The target is a bacterial protein with a HicB-like domain, the antitoxin component of a toxin-antitoxin system. The site of interest comprises an exposed strand, a neighboring helix and the loops around them, and the binder is a nanobody.

The target sequence is: MVDTAAARSALECGSEAAAAAALANGMRYVVIIEKGASSFGAYVPDLPGCAAVGETREEALRLIRKAVDLHVSSMREHGDPLPEPTSSTEYVQV

The starting nanobody sequence is: QVQLQESGGGLVMTGGSLRLSCAVSGRTVSIIALAWFRQAPGKEREFVSGMLLFDGTTYSADSVKDRFTISRDKTKNTVYLQMNSLKPEDTAVYYCAATSILYPGGYFDPGNMNYWGQGTQVTVSS

Backbone model:
């Protein structure tokens, strides 16, 4: 059973997460992938409620892409507009 | 691979209680949500109750939300369904299911569950 701490860490940011873009209908959304103690969590800041967990970074990325795909398909089926991507990533020296 | 094993089913009189258990083993770090479904003879599998594992948020079908409670024991990798005030219409095979993804509008769609248990029979007699 996945520890909710790994998933929570992915949502709260504060790790060595690497950003990756997810493509949906010509739009690009930022994906945050966070390394936990025994797993990787992924979420999409501009699509609240989309999340995934995997044993590897690659699996977490594949699964969050699937979650985004399913969410976008559901929104289109109900006639809901896709949210504008408003998030970006930056690094700062400390 | 994640393995799910249900237990605790049985025969109970109307108005009685049962507690179902779902033992989770294997690659348990690969799941983010867990749910109970049930299937009565001749009917489609339906959602009963579910939990988001990262924050413990729970959801229940309207037909059971005052009578059934989902919970978990983090130390035992076990999720429970406490079933109170049982009715004959609660008679079904109860399944534990788990998933590695979440998205709005489909949290507990049976088609999005990655792992299923074998089921445990609950029979509520008059």
């Amino acid at each position: 059973m996945v520890d909710t701490a790994a998933a929570r860490s992915a949502l709260e940011c504060g790790s060595e997460a690497a950003a990756a873009a997810a493509l949906a209908n010509g739009m690009r959304y930022v994906v945050i992938i966070e390394k936990g103690a025994s797993s990787f969590g992924a979420y999409v800041p501009d699509l609240p409620g989309c999340a995934a967990v995997g044993e590897t970074r690659e699996e977490a990325l594949r699964l969050i892409r699937k979650a985004v795909d399913l969410h976008v398909s559901s929104m289109r089926e109900h006639g809901d507009p896709l949210p504008e991507p408003t998030s970006s990533t930056e690094y700062v020296q400390v | 691979q994640v393995q799910l094993q249900e237990s605790g089913g049985g025969l109970v009189m109307t108005g009685g209680s049962l507690r179902l258990s779902c033992a989770v083993s294997g690659r348990t770090v690969s799941i983010i949500a867990l749910a109970w479904f049930r299937q009565a003879p001749g009917k489609e599998r339906e959602f009963v109750s579910g939990m988001l594992l990262f924050d413990g948020t729970t959801y229940s079908a309207d037909s059971v939300k005052d009578r059934f409670t989902i919970s978990r024991d983090k130390t035992k990798n076990t999720v429970y369904l406490q079933m109170n005030s049982l009715k004959p219409e609660d008679t079904a095979v109860y399944y534990c299911a788990a998933t590695s993804i979440l998205y709005p509008g489909g949290y507990f769609d049976p088609g999005n569950m990655n792992y299923w248990g074998q089921g445990t029979q609950v029979t509520v007699s008059s």

Residues are numbered sequentially along each chain, not by an antibody convention. All structures here are computed, so every effect on binding is a prediction, not a measurement.

In the starting model, nanobody CDR3 forms backbone hydrogen bonds with the target strand (Ala51 to Gly54) and sets side chains against the helix (Glu59 to His71). CDR1 reaches toward target Glu55 and, with CDR2, meets the target's N-terminal segment. This design is the current lead until a variant outscores it, and each step modifies the current lead.

The first step, Tyr107→His in CDR3, scores below the starting design. The tyrosine only grazes target Gly49, and histidine keeps no persistent contact. So marginal an interaction does little to explain the decline.

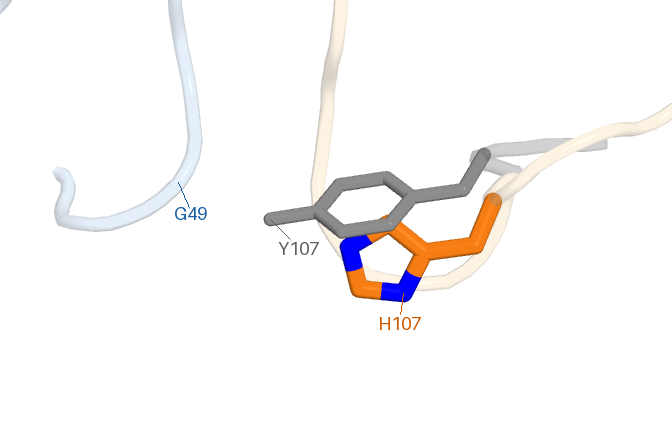
Tyr107→His beside target Gly49, with the old side chain in gray, the new one in orange and target residues in blue. Only one of the repeated predictions is pictured each time, with dashes for its possible hydrogen bonds; only those that persist from model to model count as bonds in the text.

Ile101→Ala scores far below the current lead. The isoleucine rests against Leu63 and Lys66 of the target helix, whereas the alanine variant has no reliable docked structure. A lone methyl group probably cannot cover this surface.

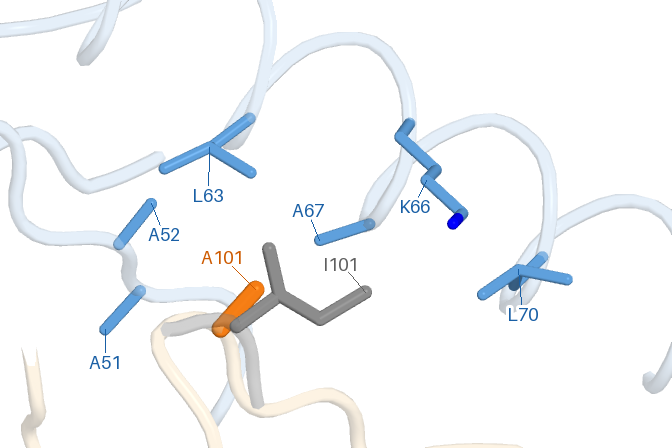
Ile101→Ala with target Ala52, Leu63, Lys66 and Leu70.

Pro104→Gly also falls far below the lead. Proline contacts target Gly49, Cys50 and His71, and with glycine the complex cannot be modeled confidently. The change removes both a nonpolar ring and a restraint on the backbone, and either could matter.

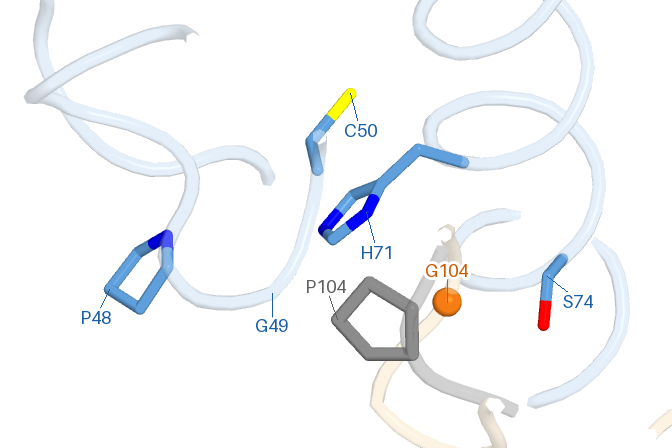
Pro104→Gly with target Gly49, Cys50 and His71.

In CDR2, Phe54→Thr scores about level with the lead and is not kept. Phenylalanine lies against target Thr4, Ala7 and Leu11; with threonine, the nanobody shifts and this position meets Leu70 and Ser73. The ring's contacts appear dispensable, although the shift complicates the comparison.

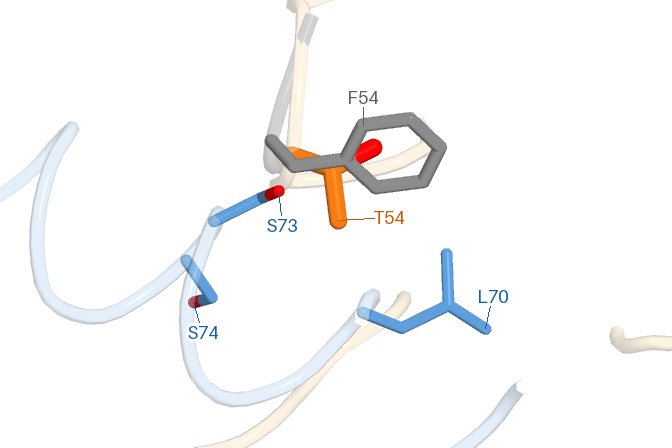
Phe54→Thr near target Leu70, Ser73 and Ser74, with the old binder superimposed on the new pose.

Ser100→Gly scores far below the lead. Serine pairs backbone to backbone with target Val53, and the glycine variant finds no dependable placement. Glycine could form the same bond, so the likely problem is extra flexibility in a segment that must lie along the strand.

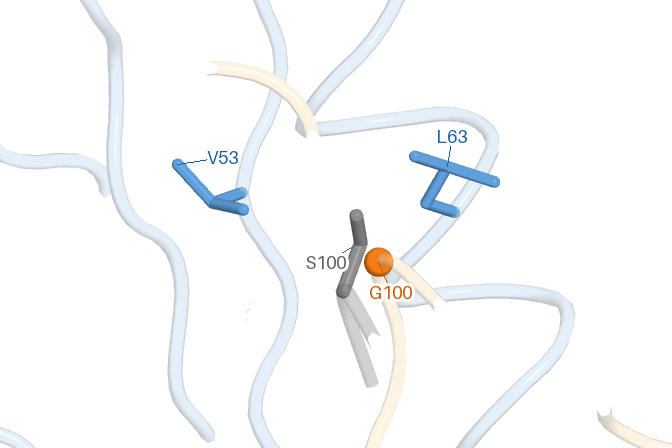
Ser100→Gly with target Val53 and Leu63.

Ile101→Tyr scores above the starting design and becomes the current lead. Tyrosine retains isoleucine's contacts with target Leu63 and Lys66 and adds Ala52, Ala67 and Leu70. Its ring appears to cover the largely nonpolar surface between strand and helix more fully, consistent with the cost of shrinking this residue to alanine.

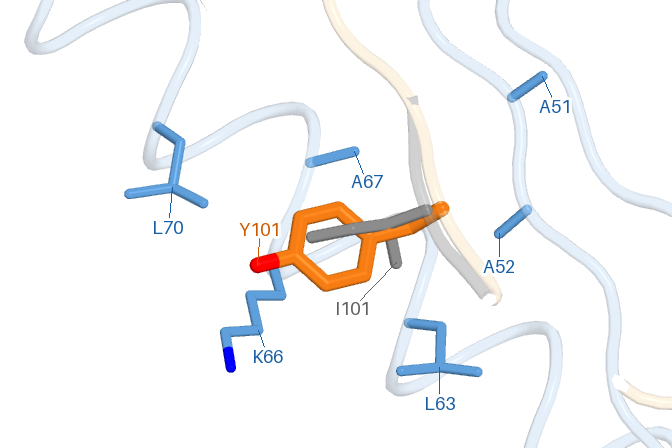
Ile101→Tyr with target Ala52, Leu63, Lys66, Ala67 and Leu70.

Phe54→Gln + Ser100→Lys + Leu102→Ile scores above the Tyr101 design, and all three changes are carried forward. Phe54 has by now no persistent target contact, and glutamine makes none. Lys100 preserves the backbone bond to target Val53, forms a salt bridge with Glu59 and lies against Leu63, using both its charged tip and its hydrocarbon stem. Ile102 keeps the backbone bond to target Ala51 and also packs against that residue. Meanwhile, hydrogen bonds from nanobody Pro104 to target His71 and from Tyr107 to target Gly49 disappear. The new contacts are plausible contributors, but the gain cannot be assigned to any single change.

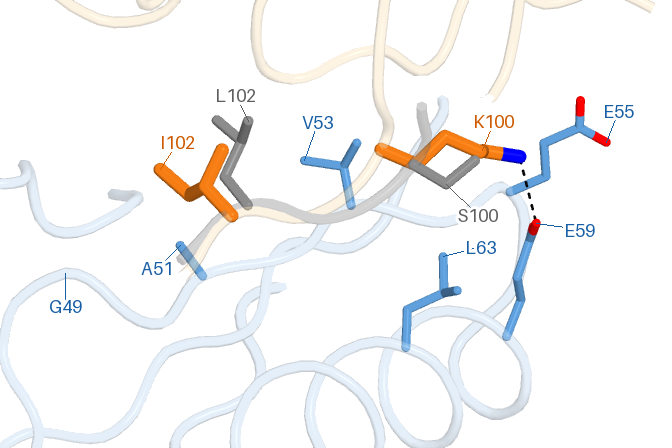
Ser100→Lys and Leu102→Ile with target Ala51, Val53, Glu59 and Leu63.

In CDR1, Ser30→Ala scores above that design and takes over as the current lead. Serine's initial hydrogen bond to target Glu55 is already absent, and both serine and alanine merely brush Ser39, Val53, Gly54 and Glu55. Nearby, nanobody Thr28 gains contact with target Ser38. The benefit may come from a small adjustment of the loop, since the contacts at position 30 do not account for it.

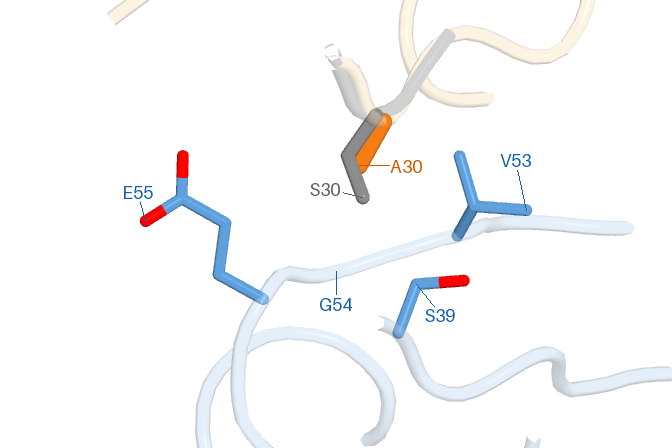
Ser30→Ala with target Ser39, Val53, Gly54 and Glu55.

Pro104→Asn scores below the lead. In place of proline's packing against target Gly49 and His71, asparagine hydrogen-bonds to both through its backbone, and to Ser74 as well. Its neighbors gain contacts with Gly49, while nanobody Thr28 loses target Ser38 and Glu55. Additional hydrogen bonds need not improve a design, and here they may not repay the loss of proline's rigidity.

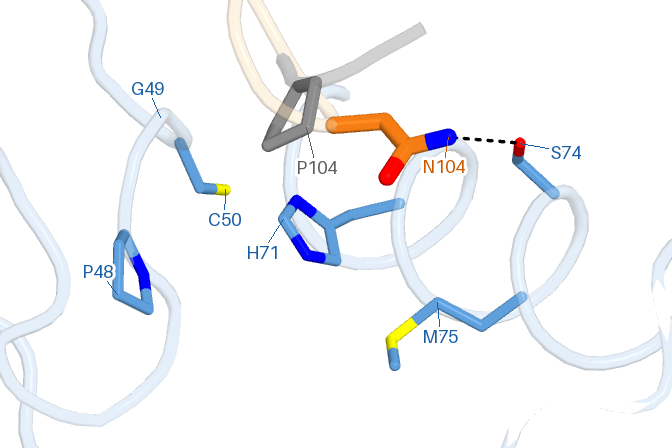
Pro104→Asn with target Gly49, His71 and Ser74.

Ile32→Asp + Lys100→Asn + Tyr101→Ser scores far below the lead. No credible complex emerges. Aspartate puts a charge where Ile32 covered target Ala51, Ala52 and Val53, asparagine cannot form the salt bridge to Glu59, and serine lacks the ring that lay on the helix. Any of these could contribute.

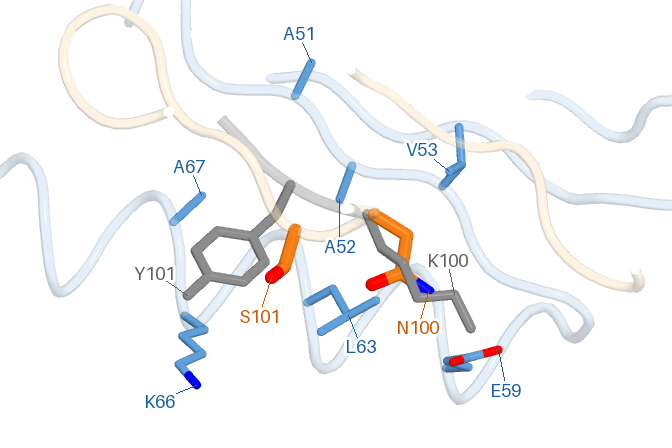
Tyr101→Ser and Lys100→Asn, superimposed on the earlier pose, with target Val53, Glu59, Leu63 and Lys66.

With Ala30→Tyr, the design scores below the lead. Tyrosine reaches further than alanine, bonding to the backbone of target Ser38 and resting on Ser39, Gly54 and Glu55. However, nanobody Thr28 loses Ser38 and Glu55, and Ile32 loses Val53. The large ring seems to win its contacts at its neighbors' expense.

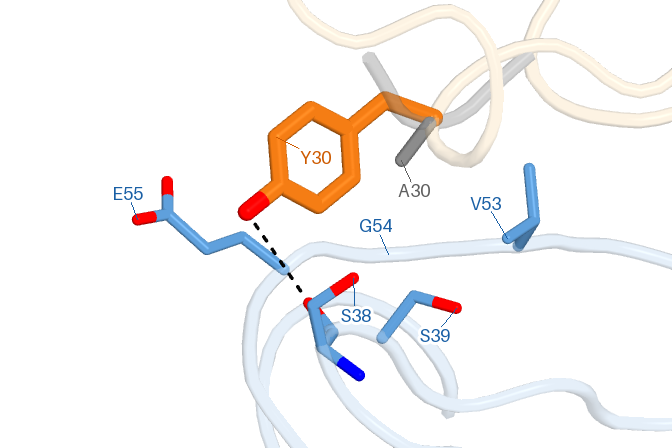
Ala30→Tyr with target Ser38, Ser39, Gly54 and Glu55.

Tyr101→Arg + Leu102's successor Ile102→Trp + Tyr103→His scores far below the lead. The model gives no trustworthy binding mode. Both tyrosines that covered the target helix are replaced by more polar residues, and a bulky indole enters beside target Ala51. Poorer packing and crowding are both possible, but the effects cannot be separated.

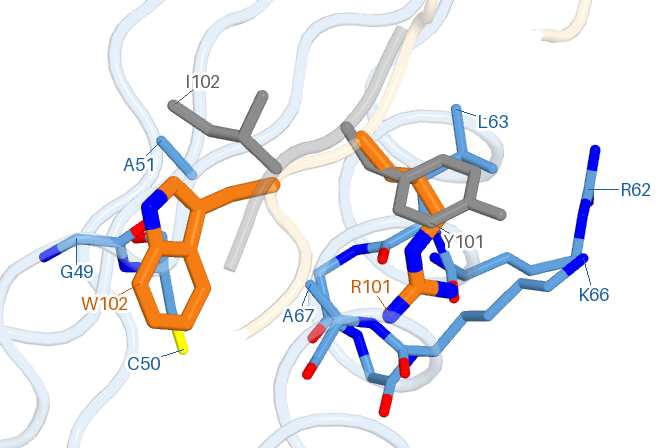
Tyr101→Arg and Ile102→Trp, superimposed on the earlier pose, with target Ala51, Leu63, Lys66 and Ala67.

On its own, Tyr103→Arg lands far below the lead. Arginine still touches target Leu70 and His71 but misses Ala67, which tyrosine covers. Nanobody Arg27 gains a salt bridge to target Glu55, while Thr28 loses its contacts. A flexible, charged side chain is probably a poor substitute for a flat ring on this part of the helix.

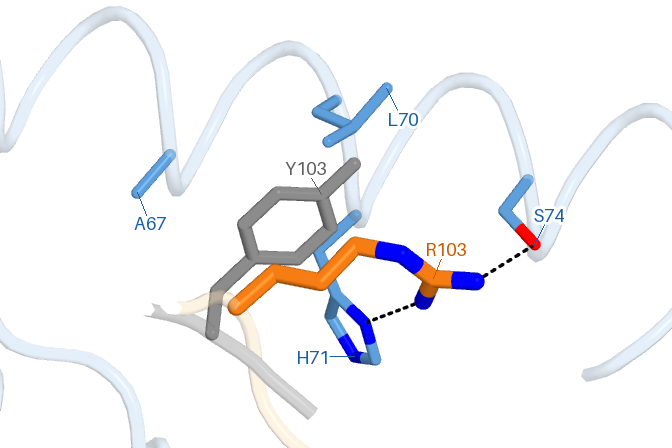
Tyr103→Arg with target Ala67, Leu70 and His71, with the old binder superimposed on the new pose.

Asn112→Met, later in CDR3, scores below the lead. Either residue only skims target Leu70, so the local contacts leave the result unexplained. Farther away, nanobody Arg27 engages target Ser38 and Glu55 in place of Thr28, and Ile32 loses Val53.

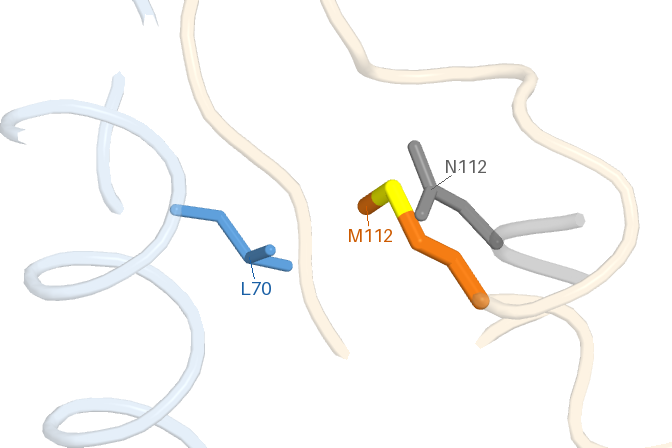
Asn112→Met beside target Leu70.

Ala30→Arg + Ile32→Val + Tyr101→Thr scores far below the lead. The nanobody cannot be placed with confidence. The step introduces a long, charged residue at the edge of the site and shortens the side chains that covered the target strand and helix. Losing the ring at 101 is a reasonable suspect, though it is not tested alone here.

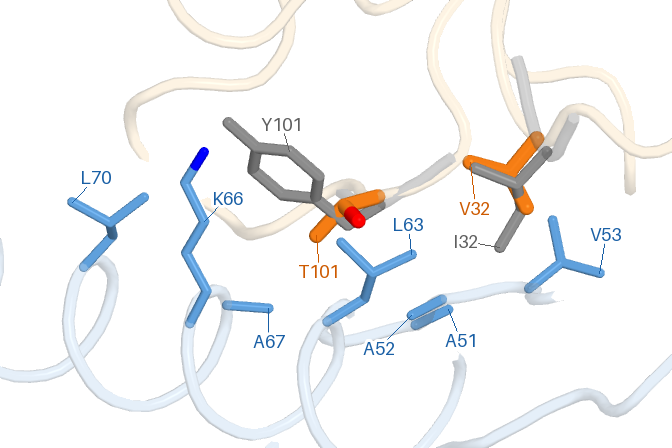
Tyr101→Thr and Ile32→Val with target Ala51, Ala52, Val53, Leu63 and Leu70.

Lys100→Ile + Tyr101→Trp + Pro104→Trp likewise scores far below the lead. Its docking is unresolved. Isoleucine gives up the charge that paired with target Glu59, and the tryptophans may be too large for the spaces that tyrosine and proline occupied. Hydrophobic bulk alone does not seem to satisfy this site.

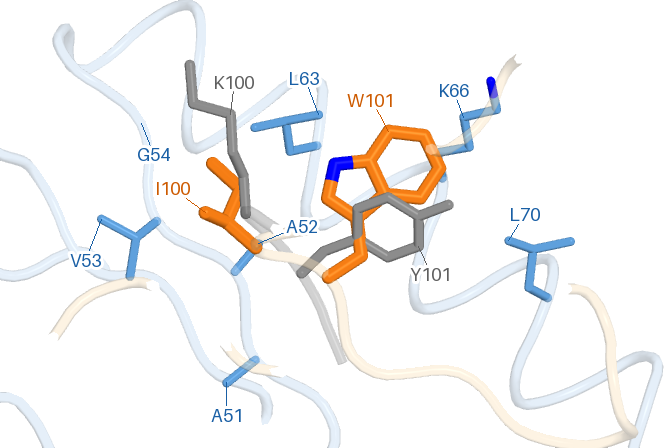
Tyr101→Trp and Lys100→Ile with target Ala52, Val53, Leu63, Lys66 and Leu70.

Pro104→Thr scores below the lead. Threonine hydrogen-bonds to the backbone of target Pro48, and nanobody Tyr103 gains a backbone bond to Gly49, but proline's packing against Gly49 and His71 is lost. As with asparagine, new polar contacts apparently fail to replace the compact ring.

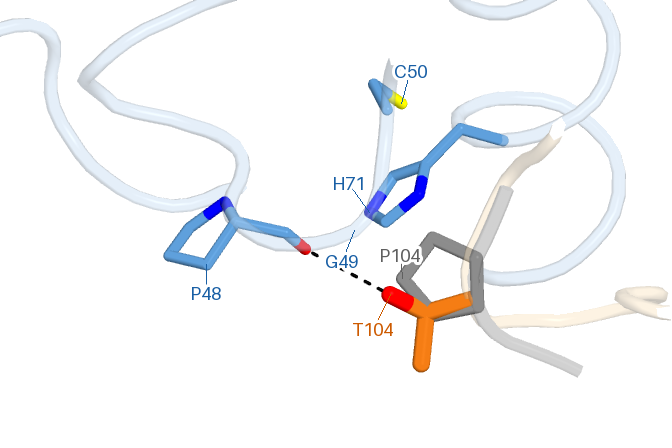
Pro104→Thr with target Pro48, Gly49 and His71.

The best design overall is therefore the one carrying Ser30→Ala + Phe54→Gln + Ser100→Lys + Ile101→Tyr + Leu102→Ile. It scores far above the starting design, and its interface is predicted with confidence.

Its sequence is: QVQLQESGGGLVMTGGSLRLSCAVSGRTVAIIALAWFRQAPGKEREFVSGMLLQDGTTYSADSVKDRFTISRDKTKNTVYLQMNSLKPEDTAVYYCAATKYIYPGGYFDPGNMNYWGQGTQVTVSS

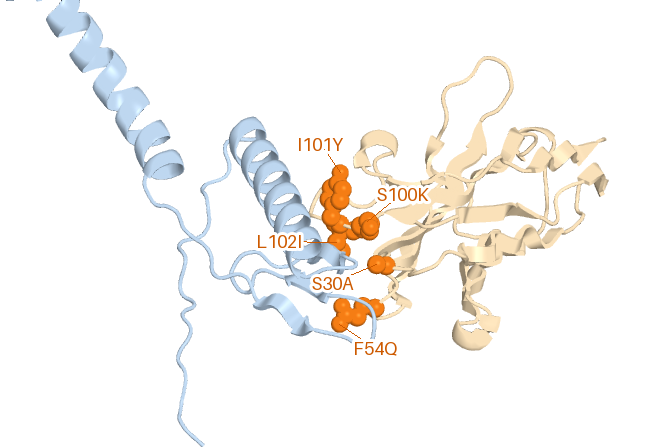
The final complex, with the target in pale blue, the nanobody in pale orange and side chains that differ from the start as orange spheres.

For this target, the predictions favor an interface carried by nanobody positions 100 to 104. The backbone at 100 and 102 pairs with target Val53 and Ala51. Lysine at 100, reaching target Glu59, and isoleucine at 102 suit this arrangement, although they are tested only as part of a group. Tyrosine at 101 covers the surface from target Ala52 to Leu63 and Leu70, tyrosine at 103 lies on Ala67, Leu70 and His71, and proline at 104 fits against Gly49 and His71. In CDR1, the favored design has nonpolar Ile32 on the strand and a small alanine at 30, with Thr28 against target Ser38 and Glu55.

The predictions argue against glycine at 100, very small side chains at 101, arginine at 103, bulk at 30 and each replacement tried for Pro104. They also favor leaving Tyr107 and Asn112 in place, and give little reason to trade existing packing for extra hydrogen bonds at the rim of the site.